Our starting design is a nanobody set against helices and loops of a Mur ligase C-terminal domain-containing protein from Bacillota. Every structure and binding outcome here comes from computation, and none has been measured.

Target: MQKFFGRLEPVPNKLDLNILLDYAHTPSSLKNVLETVTAYAKGRVICAWGVGGDRDTAKRPIMGEISGKFADYTILMSDQVRGEDPEKILREIEAGLKNITKNYEIVIDRKEGIEKAIRMAKKEDTILIPGFRT

Starting nanobody: QVQLQESGGGSVQAGGSLTLSCAASGYTFSSAKMGWFRQAPGKENEGVAAILPGDGTATYADSVKGRFTISRDNAKDTVYLRMNSLKPEDTAIYYCASHLTNSNTGDRDDYWGQGTQVTVSS

A model of the two together, with the target as the first chain:
């Protein structure tokens, strides 16, 4: 797998987990990164993400469908919400995701969402965190 | 008991083609994500291709895109890897893998075959 700065960056850890950060924040970029991870992953692909508050709300259910199709498990969690109700954002993503899979949960608090992904992961699982910004 | 058995490996000259098969038994094949992995001498096991259950969407490692095609036949419980334009660097033991996700818990059951050797000479 070829690595680029800001794309599929591994997070060092003592847990023998494959934790990858990616900048993907659009339907097409999320699909591309999930396709790549799915081709390489030896274990589960656990995708933990959310989108920020912005005016492009149409992408929310589309990205939910993409996550549900490619990830083995999705954790929907808050991102930068910018005054919008974080639960509303996650419910809009869920509107697409629920049509695809039952293998997901909503963990509104971002830190708790990441911690849940780590706790459920087993050796060889991949935790993908798209939408990561520096 | 779940079993995965690869076949179709062998030796071929560079530029040639091979098709690998993986016969599955002992579980609900049509619900599984299937994948091919390979391990070259002295290298780590790497993913090559995966095919999703349902509509059969396929994904590929960058090194094999355009040359390899994964497909599945749910009536025969078999997944295939058609390998065209083979290169010496494709030489490896190829493994079939099956991944089932429990829809109630999200847990995954993983099954691996024993491998089949592919050797590509220049």
């Amino acid at each position: 797998m070829q690595k680029f700065f800001g794309r599929l960056e591994p997070v060092p850890n003592k847990l023998d987990l494959n934790i990858l950060l990616d900048y993907a924040h659009t339907p097409s970029s999320l699909k591309n990164v999930l396709e790549t991870v799915t081709a390489y992953a030896k274990g589960r692909v656990i995708c933990a993400w959310g989108v920020g508050g912005d005016r492009d709300t149409a992408k929310r259910p589309i990205m939910g469908e993409i996550s549900g199709k490619f990830a083995d498990y999705t954790i929907l969690m808050s991102d930068q919400v910018r005054g919008e109700d974080p639960e509303k954002i996650l419910r809009e993503i869920e509107a697409g995701l629920k049509n695809i899979t039952k293998n997901y949960e909503i963990v509104i608090d971002r830190k708790e969402g990441i911690e849940k992904a780590i706790r459920m992961a087993k050796k060889e699982d991949t935790i993908l965190i798209p939408g990561f910004r520096t | 008991q779940v079993q995965l058995q690869e076949s179709g490996g062998g030796s071929v000259q560079a530029g040639g083609s091979l098709t690998l098969s993986c016969a599955a038994s002992g579980y609900t094949f049509s619900s599984a994500k299937m994948g091919w992995f390979r391990q070259a001498p002295g290298k780590e096991n790497e993913g090559v291709a995966a095919i999703l259950p349902g509509d059969g969407t396929a994904t590929y490692a960058d090194s094999v895109k355009g040359r390899f095609t994964i497909s599945r036949d749910n009536a025969k419980d078999t997944v295939y890897l058609r390998m065209n334009s083979l290169k010496p660097e494709d030489t490896a033991i190829y493994y079939c893998a099956s991944h089932l996700t429990n829809s109630n818990t999200g847990d995954r059951d993983d099954y691996w075959g024993q491998g089949t050797q592919v050797t590509v000479s220049s």

Numbering runs sequentially along each chain, without an antibody scheme. In CDR1, Lys33 forms a salt bridge with target Asp72. CDR2 gathers around target Lys69 and Phe70, while the framework rests against target Tyr40, Ala41 and Lys42. In CDR3, His99, Gly106 and Arg108 hydrogen-bond to the target loop running from Lys42 to Arg44. Each mutant is built on, and compared with, the best design so far, the incumbent.

What happens when G106L/R108L puts two leucines into CDR3?

Result: The pair is predicted to impair binding severely. In the incumbent, the Gly106 backbone hydrogen-bonds to target Arg44, while Arg108 bonds to the backbone of target Gly43 and pairs with target Asp125. Leucine's side chain can supply neither of arginine's polar interactions, and the mutant has no reliable placement.

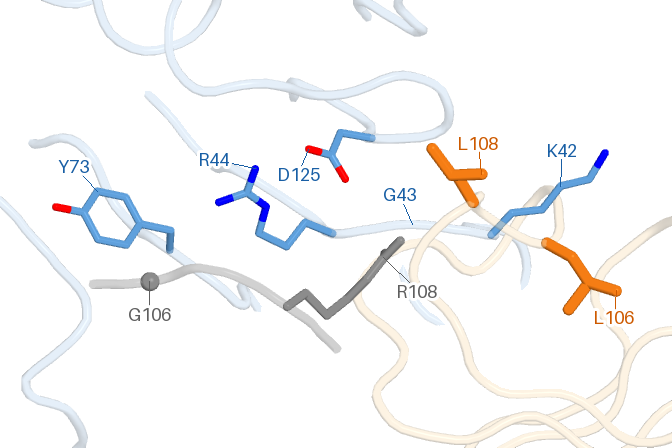
G106L/R108L on the earlier pose, with old side chains gray, new ones orange, and target residues, including Gly43, Arg44 and Asp125, blue. Throughout, dashed lines are the polar contacts of just the one model drawn; the text follows the consensus of the predictions, so the two can differ.

How do two acids fare, in S103D/R108E?

Result: They are predicted to impair binding greatly. Binder Ser103 only grazes target Lys102 and Asn103, but reversing the charge of Arg108 plausibly turns its attraction to target Asp125 into repulsion. The new pose is too uncertain to confirm this.

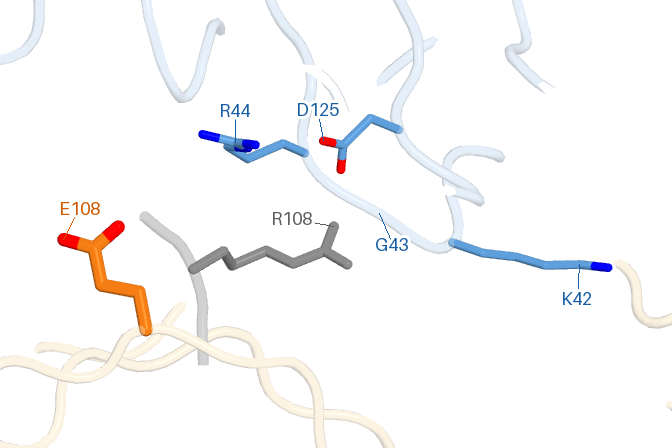
R108E on the earlier pose, with target Gly43, Arg44 and Asp125.

What about an acid and an aromatic ring, H99D/G106W?

Result: This mutant is predicted to impair binding sharply. His99 had donated a hydrogen bond to the backbone of target Lys42, which a charged aspartate cannot do, and tryptophan may crowd the same loop. No dependable pose emerges.

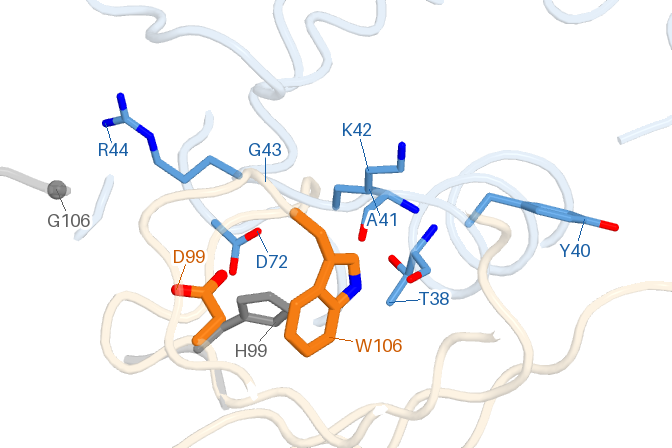
H99D/G106W on the earlier pose, with target Lys42, Gly43 and Arg44.

What does G106L do alone?

Result: By itself it is predicted to impair binding severely, enough to account for the first mutant's outcome. The complex is left unresolved, but since leucine and tryptophan both appear in losing mutants, glycine's small size or flexibility probably lets its backbone reach target Arg44.

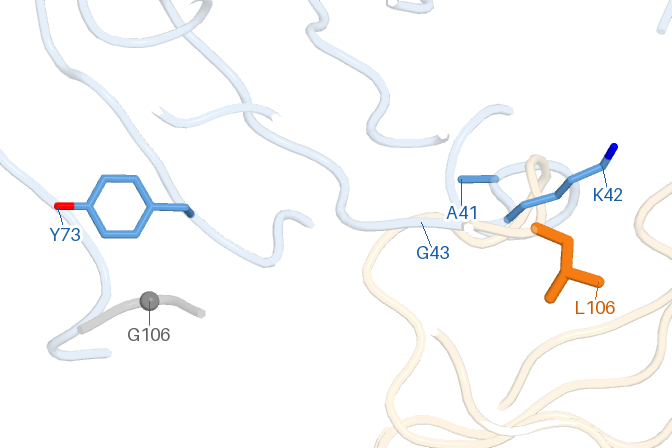
G106L on the earlier pose, with target Ala41, Lys42, Gly43 and Tyr73.

Does lengthening an acid, D107E, matter?

Result: Binding is predicted to stay about the same, and the incumbent stands. Asp107 only brushes target Arg44, and glutamate finds no lasting partner. Binder Thr59 loses its hydrogen bond to the backbone of target Ala39, with little apparent cost.

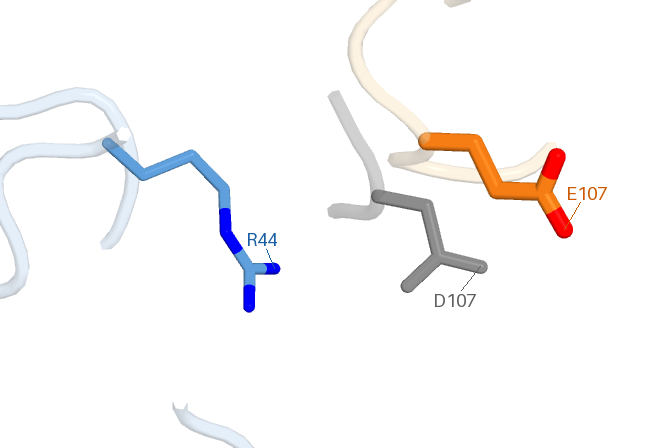
D107E beside target Arg44.

What follows from T101K/N102L, earlier in CDR3?

Result: These mutations are predicted to impair binding. Both original residues skim target Asn103, and Thr101 also skims target Asp72. Such faint contacts, with no trustworthy new pose, leave the loss unexplained.

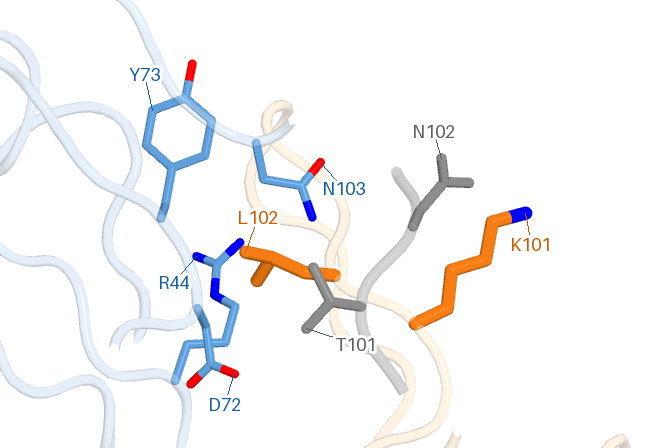
T101K/N102L with target Arg44, Asp72, Tyr73 and Asn103.

How does the target receive the basic side chains of K33R/H99K?

Result: The combination is predicted to impair binding. Lys33 had paired with target Asp72, and His99 with the backbone of target Lys42. Arginine keeps the charge but alters the reach, and the new lysine may be repelled by target Lys42, though the mutant's placement is uncertain.

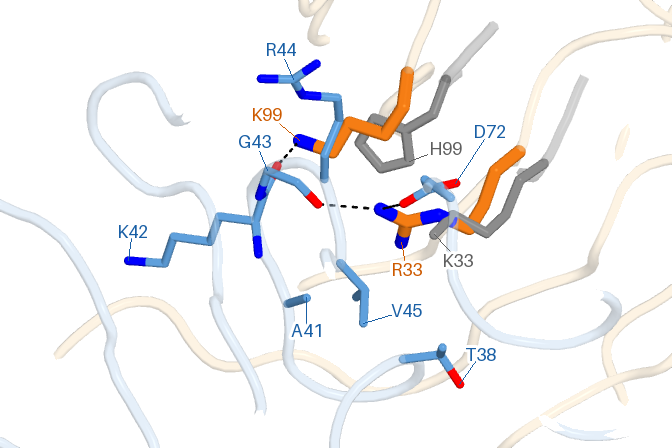
K33R/H99K with target Lys42, Arg44 and Asp72.

And the hydrophobic pair T101L/R108L?

Result: It is predicted to impair binding heavily, and no convincing complex forms. Thr101 has little hold on the target, so losing Arg108's bonds to target Gly43 and Asp125 is a natural suspect, but bulk at binder position 101 could also contribute.

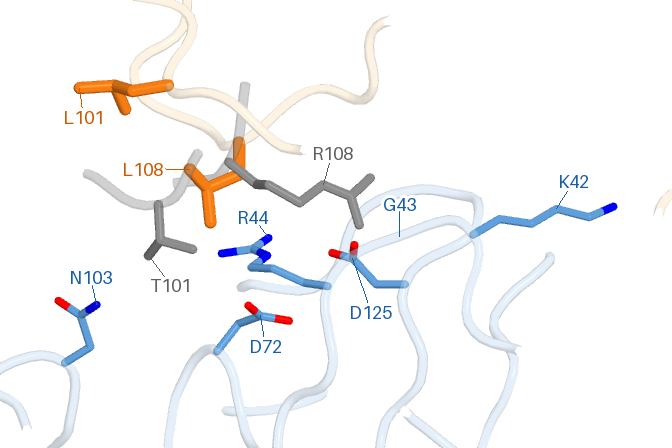
T101L/R108L on the earlier pose, with target Gly43, Asp72, Asn103 and Asp125.

Turning to CDR2, what does D55S do?

Result: This single mutation is predicted to impair binding greatly. Asp55 forms a salt bridge with target Lys69, which neutral serine cannot replace. The mutant has no settled pose, suggesting that this charge pair helps anchor CDR2.

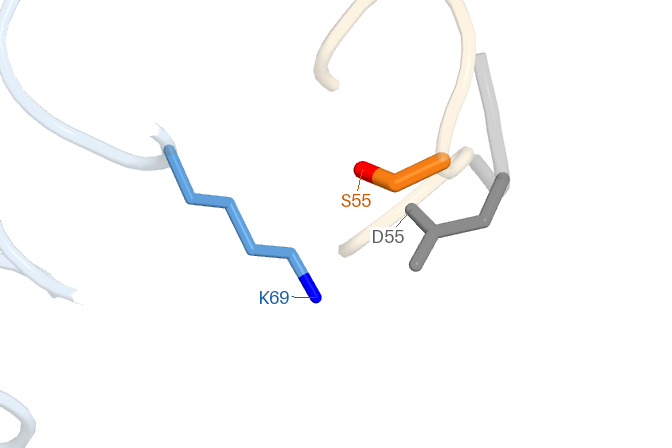
D55S on the earlier pose, with target Lys69.

What about a serine in CDR3, N102S?

Result: It is predicted to improve binding, and this mutant becomes the incumbent. Asn102 had only grazed target Asn103, and serine makes no steady contact itself. However, the backbone of binder Asn104 gains a hydrogen bond to target Asn103, so the smaller residue may help the loop settle.

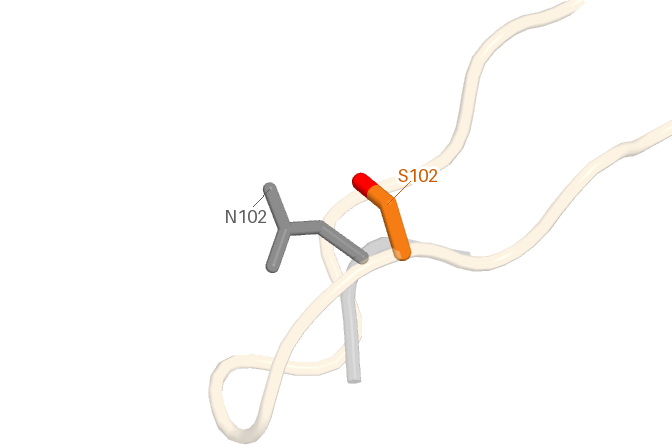
N102S, with no target residue close enough to draw.

With Ser102 in place, how does D55E/R108Y fare?

Result: The pair is predicted to impair binding severely. In this incumbent, Arg108 bonds to the backbone of target Lys42 and Gly43 and pairs with target Asp72. Tyrosine lacks that charge, while glutamate may be too long to reproduce Asp55's bridge to target Lys69. No credible pose separates these explanations.

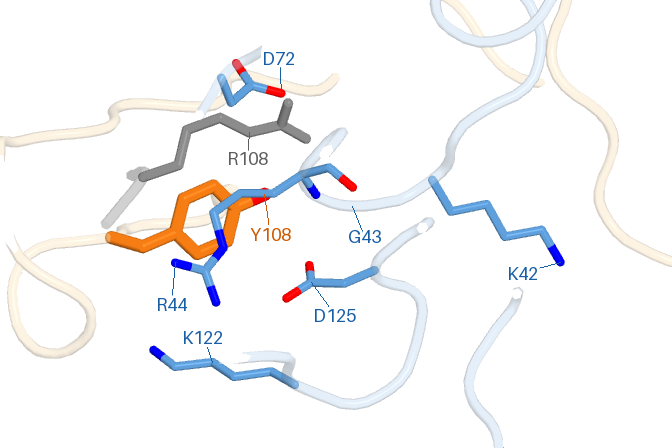
R108Y with target Lys42, Gly43, Arg44 and Asp72.

What comes of enlarging two side chains, L52Y/H99R?

Result: Doing so is predicted to impair binding sharply, leaving the pose in doubt. Leu52 nestles against target Lys69 and Phe70, where tyrosine may not fit. His99 now only brushes target Lys42, and arginine could bring like charges together there.

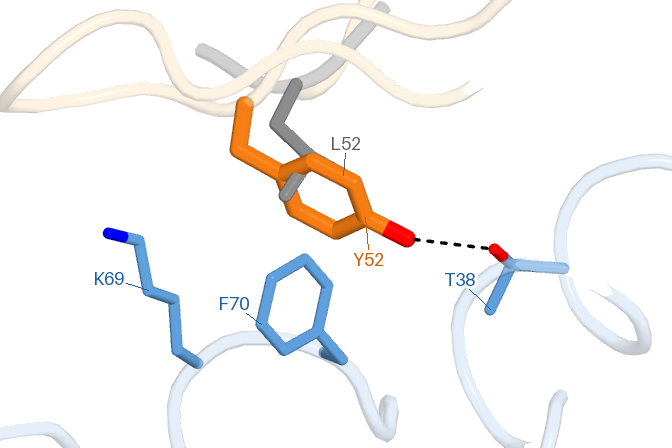
L52Y with target Thr38, Lys69 and Phe70.

What do the subtler swaps T59V/L100I bring?

Result: They are predicted to improve binding, and both are carried forward. Valine keeps Thr59's packing against target Glu35 and Ala39 and adds target Thr38, so a methyl may suit this helix better than a hydroxyl. Neither residue at binder position 100 holds the target steadily, yet the Ser102 backbone gains a hydrogen bond to target Asn103. Either mutation could be responsible.

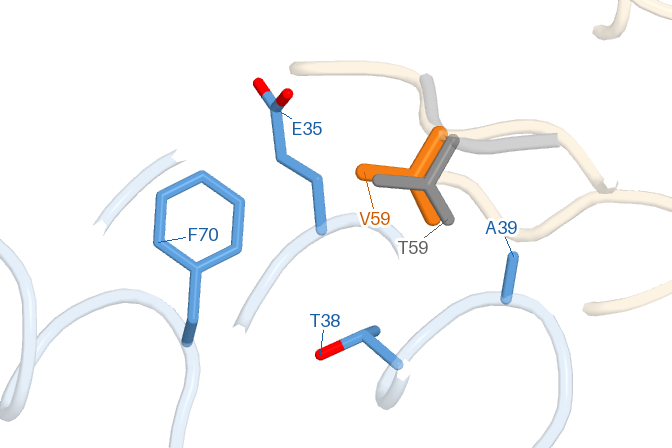
T59V with target Glu35, Thr38, Ala39 and Phe70.

How about T101Y/S103I in CDR3?

Result: This mutant is predicted to impair binding greatly and cannot be placed with confidence. Thr101 by now hydrogen-bonds to target Asp72, while binder Ser103 lightly touches target Asn103. The larger replacements may keep the loop from lying close.

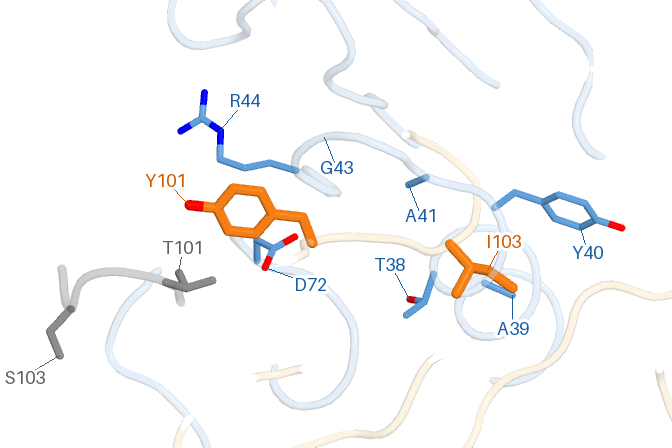
T101Y/S103I on the earlier pose, with target Tyr40, Arg44 and Asp72.

What happens with the nonpolar pair H99F/T101A?

Result: It is predicted to improve binding greatly, giving a new incumbent. Phe99, like histidine, merely grazes target Lys42, and Ala101 gives up the bond to target Asp72, so the gain seems indirect. The backbones of binder Ser103 and Thr105 now bond to target Asn103, replacing the bond from Ser102, and binder Asn104 leans on target Lys102. Binder Asp107 loses a salt bridge to target Arg44. The loop appears to reseat, though neither mutation can be credited alone.

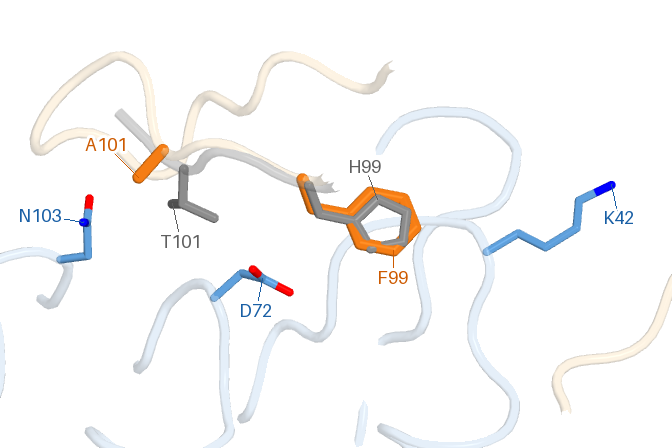
H99F/T101A with target Lys42, Asp72 and Asn103.

On that loop, what does N104E/R108L do?

Result: The change is predicted to impair binding. Glu104 loses Asn104's contact with target Lys102. Leu108 finds packing that includes target Tyr73 and Met120, but forfeits the salt bridge to target Asp72 and the bonds to target Lys42 and Gly43. The nanobody shifts, and its Thr57 loses a hydrogen bond to target Lys69. The new contacts apparently do not repay these losses.

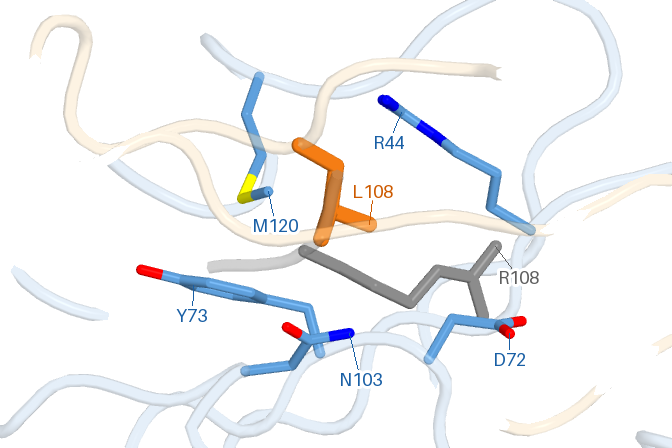
R108L, with the old binder laid onto the new pose, beside target Arg44, Asp72, Tyr73 and Met120.

The best design overall carries T59V/H99F/L100I/T101A/N102S. It has a confidently modelled interface and is predicted to bind far better than the start.

Final nanobody: QVQLQESGGGSVQAGGSLTLSCAASGYTFSSAKMGWFRQAPGKENEGVAAILPGDGTAVYADSVKGRFTISRDNAKDTVYLRMNSLKPEDTAIYYCASFIASSNTGDRDDYWGQGTQVTVSS

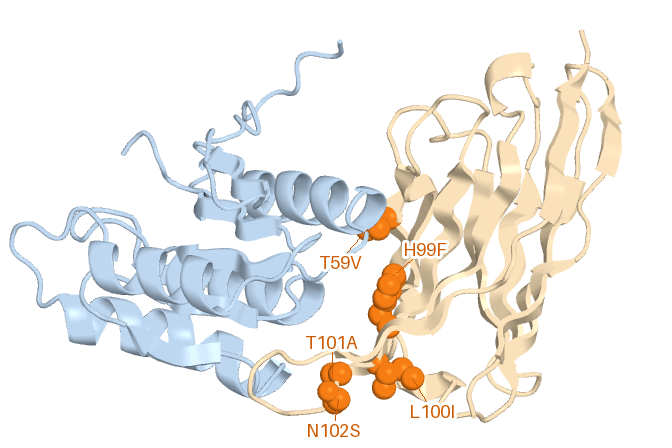
The final complex, with the target pale blue, the binder pale orange and the mutated side chains as orange spheres.

So what does this target want? The predictions favor complementary charges: binder Asp55 facing target Lys69, and binder Lys33 and Arg108 facing target Asp72. They favor aliphatic packing, with Leu52 against target Lys69 and Phe70 and Val59 against the helix around target Thr38, supported by the framework along target Tyr40 to Lys42. In CDR3 they favor Gly106, small residues at 101 and 102, and an uncharged ring at 99, a combination in which the binder's backbone bonds to target Arg44 and Asn103.

The clearest things to avoid in the binder are leucine at 106 and serine at 55, each tested alone. The predictions also disfavor charge at 99, bulk at 101 and every tested replacement of Arg108, although those lessons rest on paired mutations.